The target, a cysteine rich repeat domain protein from Pleurocapsales (possibly a single domain of it): MKNYLLKFIRLTTLVSVPASLFTITLNFPATAASFGACASSLIDSGITGDQAATACAAALEPKELSACVEKIKNNTAIAGEEALQACYRVRRPAELASCVTSINEQVGGEGKLMALNNCRSSLLPKRYADCVTGLTGSIPNLSGVKAMESCISAETFPPVLFPGQSN

The starting nanobody (VHH): QVQLVESGGGLVQPGGSLRLSCVASGFTYDFRYENWFRQAPGKEREFVAGVYFETGKAYYADSVKGRFTVSRDDAKNTVYLQMNSLKPEDTGVYYCKRVLYYSIGKLWGQGTQVTVSS

The two are predicted to dock like this:
Amino acid sequence: MKNYLLKFIRLTTLVSVPASLFTITLNFPATAASFGACASSLIDSGITGDQAATACAAALEPKELSACVEKIKNNTAIAGEEALQACYRVRRPAELASCVTSINEQVGGEGKLMALNNCRSSLLPKRYADCVTGLTGSIPNLSGVKAMESCISAETFPPVLFPGQSN
Amino acid sequence: QVQLVESGGGLVQPGGSLRLSCVASGFTYDFRYENWFRQAPGKEREFVAGVYFETGKAYYADSVKGRFTVSRDDAKNTVYLQMNSLKPEDTGVYYCKRVLYYSIGKLWGQGTQVTVSS
């Protein structure tokens, strides 16, 4: 059984598609759309219109800013304004957002500002988040706050491992 | 053998109230927290509220602060979400999620529908 009839039918269907419908959709300015998308996402995250305009206008990558805020706001109890302050001018917004949300998914909302601050200040946010989630996943009854304290202190010389160094 | 079951959803007018329940069957102890999430059609799932079991401290998304309250009945292995002053934007499927202390595994319920409309 030859498929020439099916190929012939499909060829005639493809030829009848008008190209003019696709041209209209491709003419929107990408730069204007990026600032608009940033502002709309921040407003949906509880940011005032004036704050959203200011933040998006100042961002080198407006969509990276709003994605960072949206991810933190949708996955944690962190207020949109606090997420905006953390995401604003941070070196790697996507890494910050992943660190904060990974910790929060494991430990819940207690110590949410500690997670935000530690993810911002850590030299290795992914390793820090893996430390917190790994310890709380393996050690019975370990609080998220204690895990976060232990993991951020391990980026220094902790007294538990270096007794007699503490003064 | 371990399940989370949400209940208490329904149709309500704007400004009305509902109380959702999340019951854990087959568990005895040692949850870290419970979170409530919601998902409207065509939207991503979003955090609503939760409670840390060790301290009883509740925490809320900005959009629901002052309107929603989390409470517990430990004898029934139940967490409640009291939803007051409901708005059309609160419409969606509400899910509970719990995490055990000594596992990275997560438990999800199947969800309960909340519809706020005239």

The site centred on target residues E105, Q106 and V107 at the end of a helix, and on the G108 to E110 loop that follows. At the start, binder Y33 lay against target E105 to G108, binder K97 formed a salt bridge with E105, and binder F47 paired its backbone with that of target N74. Numbering runs sequentially along each chain, not by an antibody scheme. All structures and binding effects here were computed, not measured.

## Variant 1: Y101R and I104R

Together, the CDR3 mutations Y101R and I104R were predicted to strengthen binding over the starting design. Y101 had rested against target N141, and R101 hydrogen-bonded to it. I104 had only grazed target Q106 and G137, whereas R104 hydrogen-bonded to target T133. Long hydrogen-bond donors may have suited these polar neighbours, though neither mutation was tested alone. This variant became the current lead.

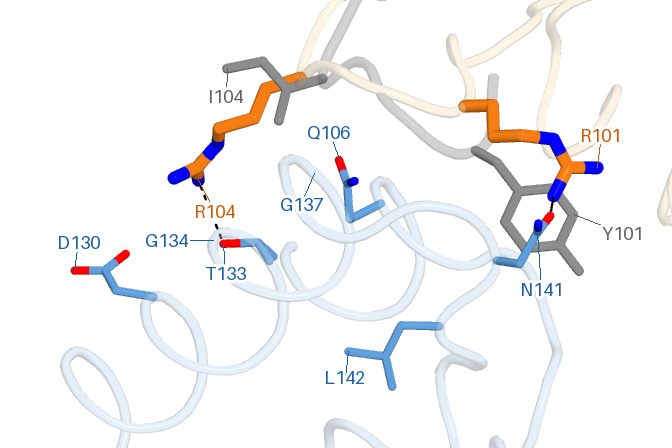
Y101R and I104R, with old side chains in gray, new ones in orange and target residues, including Q106, T133 and N141, in blue. Each close-up shows one of several predicted models, with close polar atoms joined by dashes; the text counts only contacts that most of the models share.

## Variant 2: Y59G and K106R

With Y59G in CDR2 and K106R in CDR3, the nanobody was far less likely to bind, by the model. Y59 had lain against target A77 and G109, and binder K106 had formed a salt bridge with target E105. The variant could not be placed reliably on the target, so neither new contacts nor blame could be assigned. Both mutations were dropped.

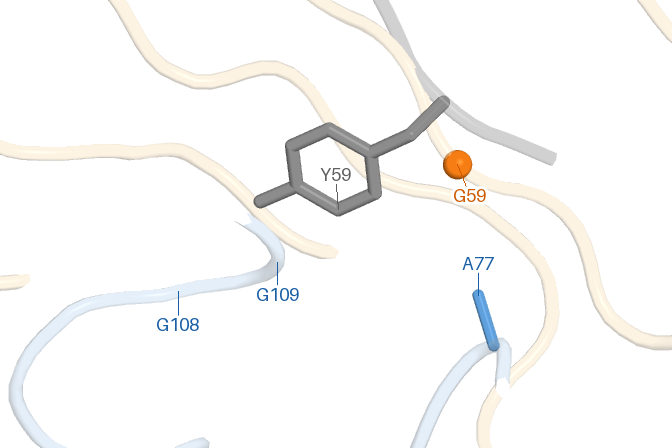
Y59G beside target A77, G108 and G109.

## Variant 3: V99R and L100I

Predicted binding strengthened with V99R and L100I in CDR3. V99 had hardly reached target E105 and Q106. R99 lay against both, forming a salt bridge with E105 and a hydrogen bond with Q106, while binder K106 stopped packing against E105. Position 100 had no lasting contact before or after, which suggested, without proving, that the arginine's reach and charge mattered more. Both mutations were carried forward.

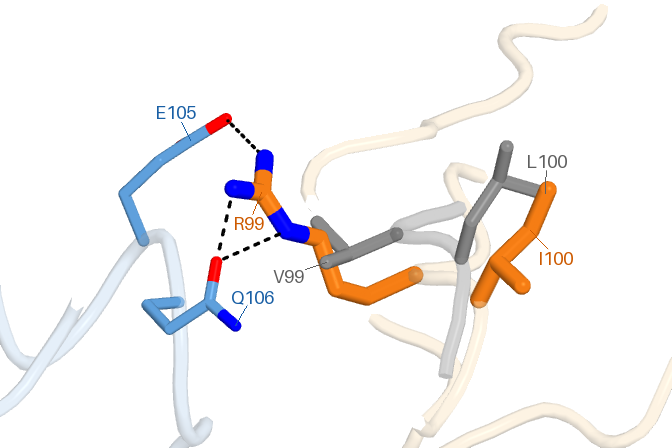
V99R and L100I with target E105 and Q106.

## Variant 4: R99V and R104G

The CDR3 pair R99V and R104G was predicted to weaken binding. Valine gave up the salt bridge to target E105 and the hydrogen bond to Q106, and glycine lost the contact with target T133. Binder K106 settled against E105 again, but binder Y59 and D62 lost their contacts with target A77 and A79, respectively. The current lead stayed.

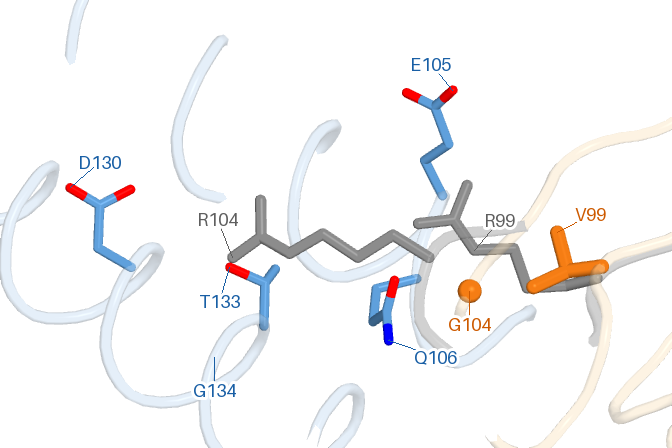
R99V and R104G near target E105, Q106 and T133.

## Variant 5: Y33N

Y33N alone, in CDR1, made the design far less likely to bind, by the model. The tyrosine had hydrogen-bonded to the backbone of target E105 and covered E105, V107 and G108. No dependable pose emerged with asparagine, which can form hydrogen bonds but was probably too small to replace the ring. Y33 was kept.

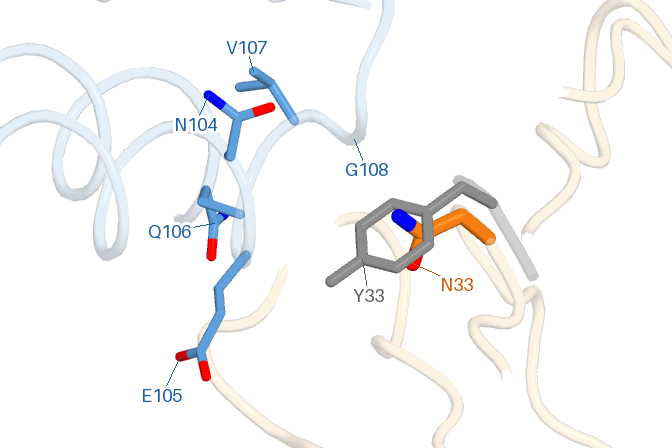
Y33N beside target N104 to G108.

## Variant 6: Y52R and Y102R

Combining Y52R in CDR2 with Y102R in CDR3 strengthened predicted binding. R52 kept the tyrosine's contact with target E110 and added G108, whereas R102 only brushed target G137 and P140, the latter having supported Y102. Binder Y59 shifted from target G109 to G108, and binder R99 packed less against E105. A positive charge near acidic E110 may have helped, although no salt bridge appeared there. Both mutations entered the current lead.

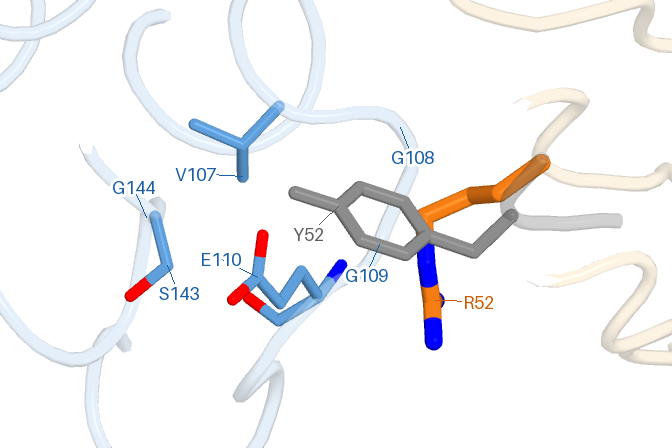
Y52R next to target V107 to E110, S143 and G144.

## Variant 7: R32P and K57S

R32P in CDR1 with K57S in CDR2 was predicted to weaken binding greatly. R32 had touched target V107 and hydrogen-bonded to the backbones of target Q106 and T136. Proline, which has no hydrogen-bond donor, merely skimmed Q106, and binder R99 lost its salt bridge to target E105. Position 57 had no lasting contact in either form. The variant was discarded.

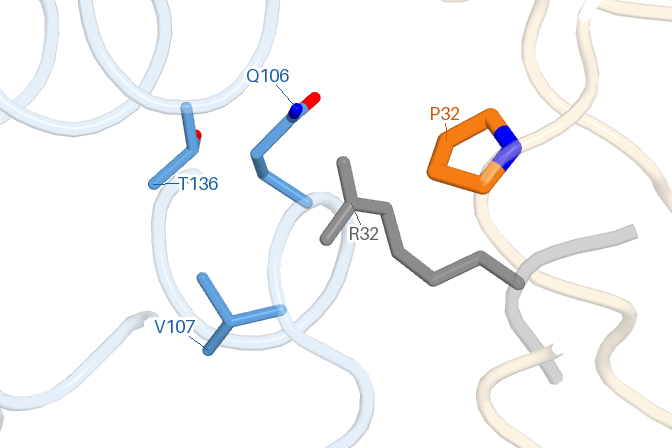
R32P with target Q106, V107 and T136.

## Variant 8: Y33N and E54S

The model rated Y33N plus the CDR2 mutation E54S far less likely to bind than the current lead. As with Y33N alone, it found no reliable placement. Binder E54 had made no lasting target contact, so losing the tyrosine's hold on target E105 to G108 was probably explanation enough. Neither mutation was kept.

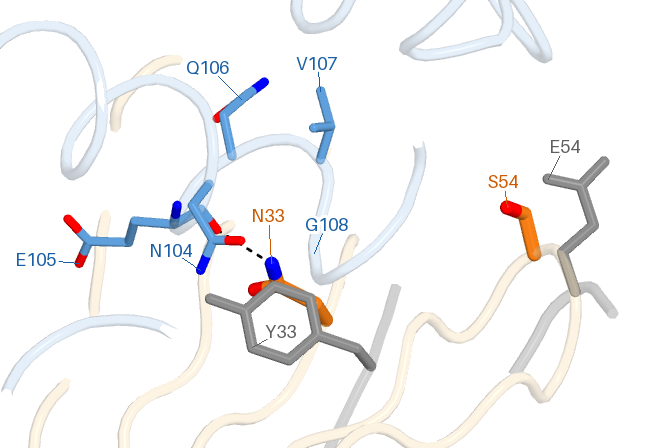
Y33N and E54S with target N104 to G108.

## Variant 9: Y59Q

On its own, Y59Q in CDR2 was predicted to strengthen binding. In the current lead, Y59 had leaned on target G108 and hydrogen-bonded to its backbone. Q59 instead sat against target A77 and G109, bonding to the G109 backbone. Binder E44 also no longer lay near the like-charged target E70. A slimmer, flexible amide may have fitted this loop better than the ring. Q59 was carried forward.

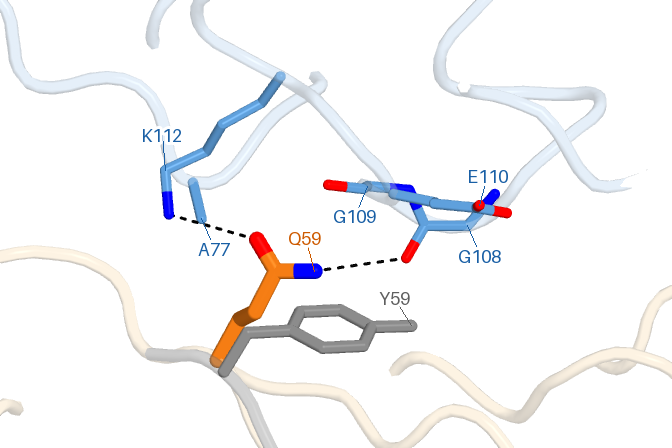
Y59Q among target A77, G108 to E110 and K112.

## Variant 10: Y33N and R52I

Predicted binding fell sharply with Y33N and R52I. N33 made only glancing contact with target E105, Q106 and G108. I52 still touched target G108 but lacked the arginine's hydrogen bond to that backbone and its contact with E110. Binder E44 again approached target E70, and extra packing by binder R99 and R102 apparently did not compensate. The current lead was retained.

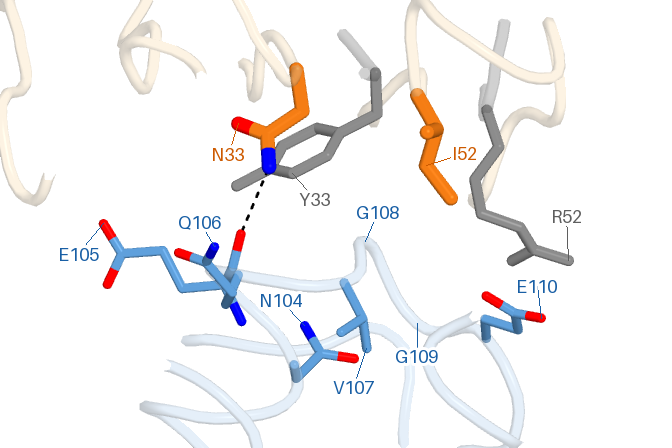
Y33N and R52I along target N104 to E110.

## Variant 11: R32V and Q59L

A variant carrying R32V and Q59L was far less likely to bind, by the model. V32 lost the hydrogen bonds to the backbones of target Q106 and T136. L59 still fitted against target A77 and G109 but lost the G109 hydrogen bond. Each swap replaced a donor with a hydrocarbon side chain, plausibly leaving target backbone groups without partners. Neither was adopted.

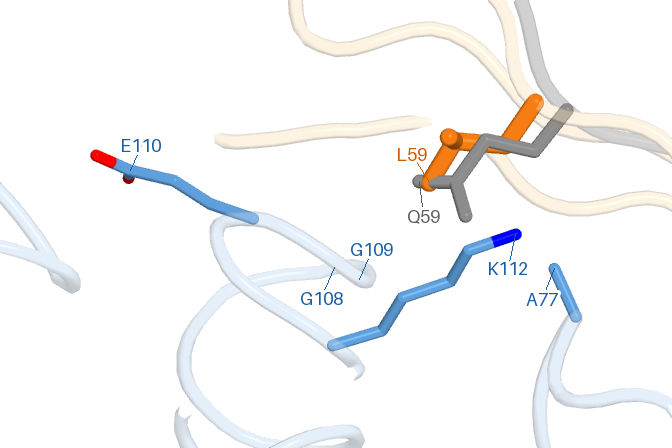
Q59L near target A77, G108 to E110 and K112.

## Variant 12: R99V and S103T

R99V and S103T, both in CDR3, weakened predicted binding. Valine again lost the bonds to target E105 and Q106, and binder R32 lost its bond to the Q106 backbone. Binder R104 gained hydrogen bonds to target Q106 and the T133 backbone, perhaps softening the loss. Position 103 made no lasting contact either way. The current lead stood.

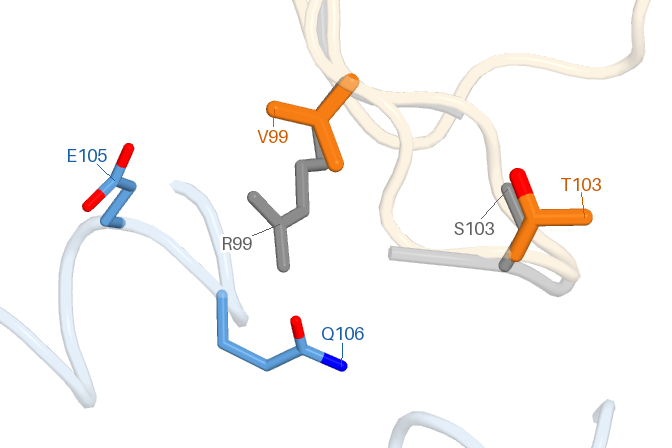
R99V and S103T with target E105 and Q106.

## Variant 13: R32P and Y33N

The neighbouring CDR1 mutations R32P and Y33N were predicted to weaken binding severely. P32 lost the arginine's bonds to the target Q106 and T136 backbones. N33 kept a hydrogen bond to the target E105 backbone but none of the ring's packing. Binder R52 also moved from packing against target G108 and E110 to bonding with the L142 backbone, suggesting that CDR1 helped position its neighbours. Both mutations were rejected.

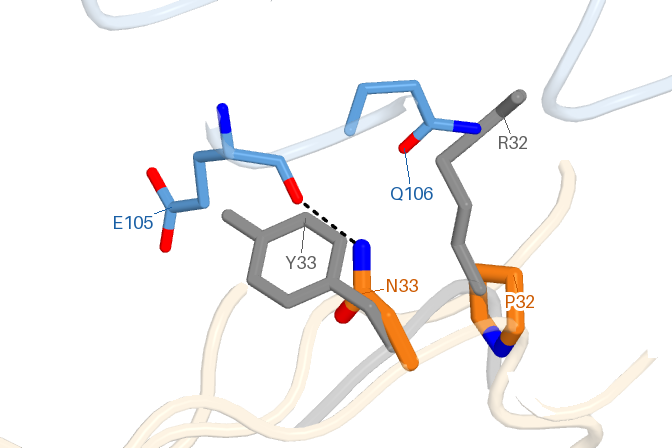
R32P and Y33N by target E105 and Q106, with the old binder overlaid on the new pose.

## Variant 14: Q59Y and R99V

The reversions Q59Y and R99V left the design far less likely to bind, by the model. Y59 lay against target A77, G108 and G109 without the glutamine's hydrogen bond, and V99 scarcely reached target E105 and Q106. Binder K106 also lost its salt bridge to E105, binder R32 lost its bond to Q106, and binder E44 neared target E70. These losses probably added up, and the current lead was kept.

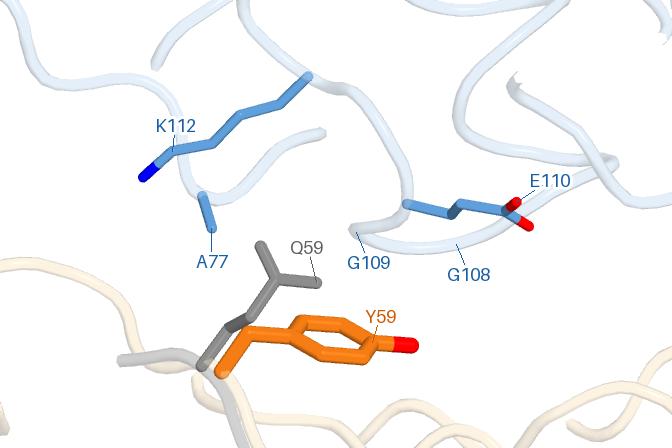
Q59Y beside target A77, G108 to E110 and K112.

## Variant 15: K57S

K57S alone left predicted binding essentially unchanged. Neither side chain at this CDR2 position held a lasting target contact, although binder E44 came close to target E70. The result pointed to R32P as the likely cause of the drop in variant 7. K57S was not carried forward.

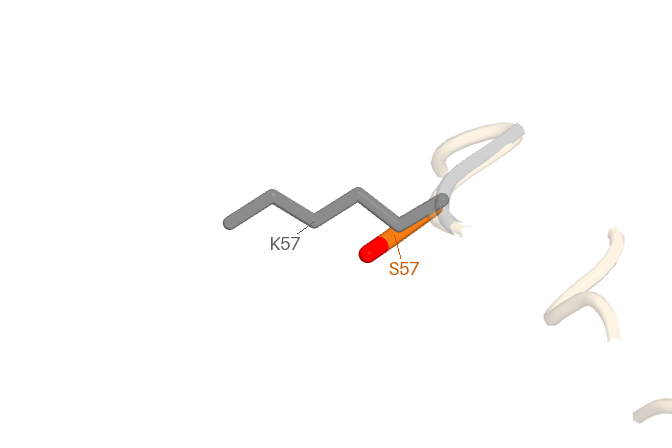
K57S, with no target residue near enough to draw.

## The best design and what the target favored

Variant 9 was the best overall, with this sequence: QVQLVESGGGLVQPGGSLRLSCVASGFTYDFRYENWFRQAPGKEREFVAGVRFETGKAQYADSVKGRFTVSRDDAKNTVYLQMNSLKPEDTGVYYCKRRIRRSRGKLWGQGTQVTVSS

It carried Y52R, Y59Q, V99R, L100I, Y101R, Y102R and I104R. Its interface was modelled with confidence, and it was predicted to bind far more strongly than the starting design.

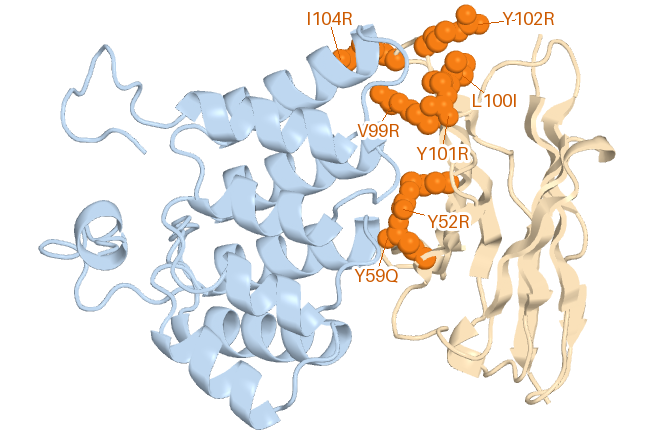
The final complex, with the target in pale blue, the binder in pale orange and side chains changed from the start as orange spheres.

The predictions favored positive side chains around target E105, supplied by binder K97, R99 and K106, with R99 also reaching target Q106. They favored side chains that hydrogen-bond to the target's backbone: arginine at binder position 32 for Q106 and T136, arginine at 52 for G108, and glutamine at 59 for G109. At 33 they preferred tyrosine, which combined such a bond with broad packing. Only the preferences at 33 and 59 were isolated by single mutations.

The framework held a second patch, with binder F47 along target N74 to A77, binder E46 salt-bridged to target K73, and binder D62 against target A79, though these positions were never varied. Binder arginines 101, 102 and 104 arrived in improved variants but had no steady contacts in the final model, so their role remained uncertain.

The predictions argued against shrinking binder Y33 to asparagine, and against variants that put nonpolar residues at binder positions 32, 52, 59 or 99, where long polar side chains were favored.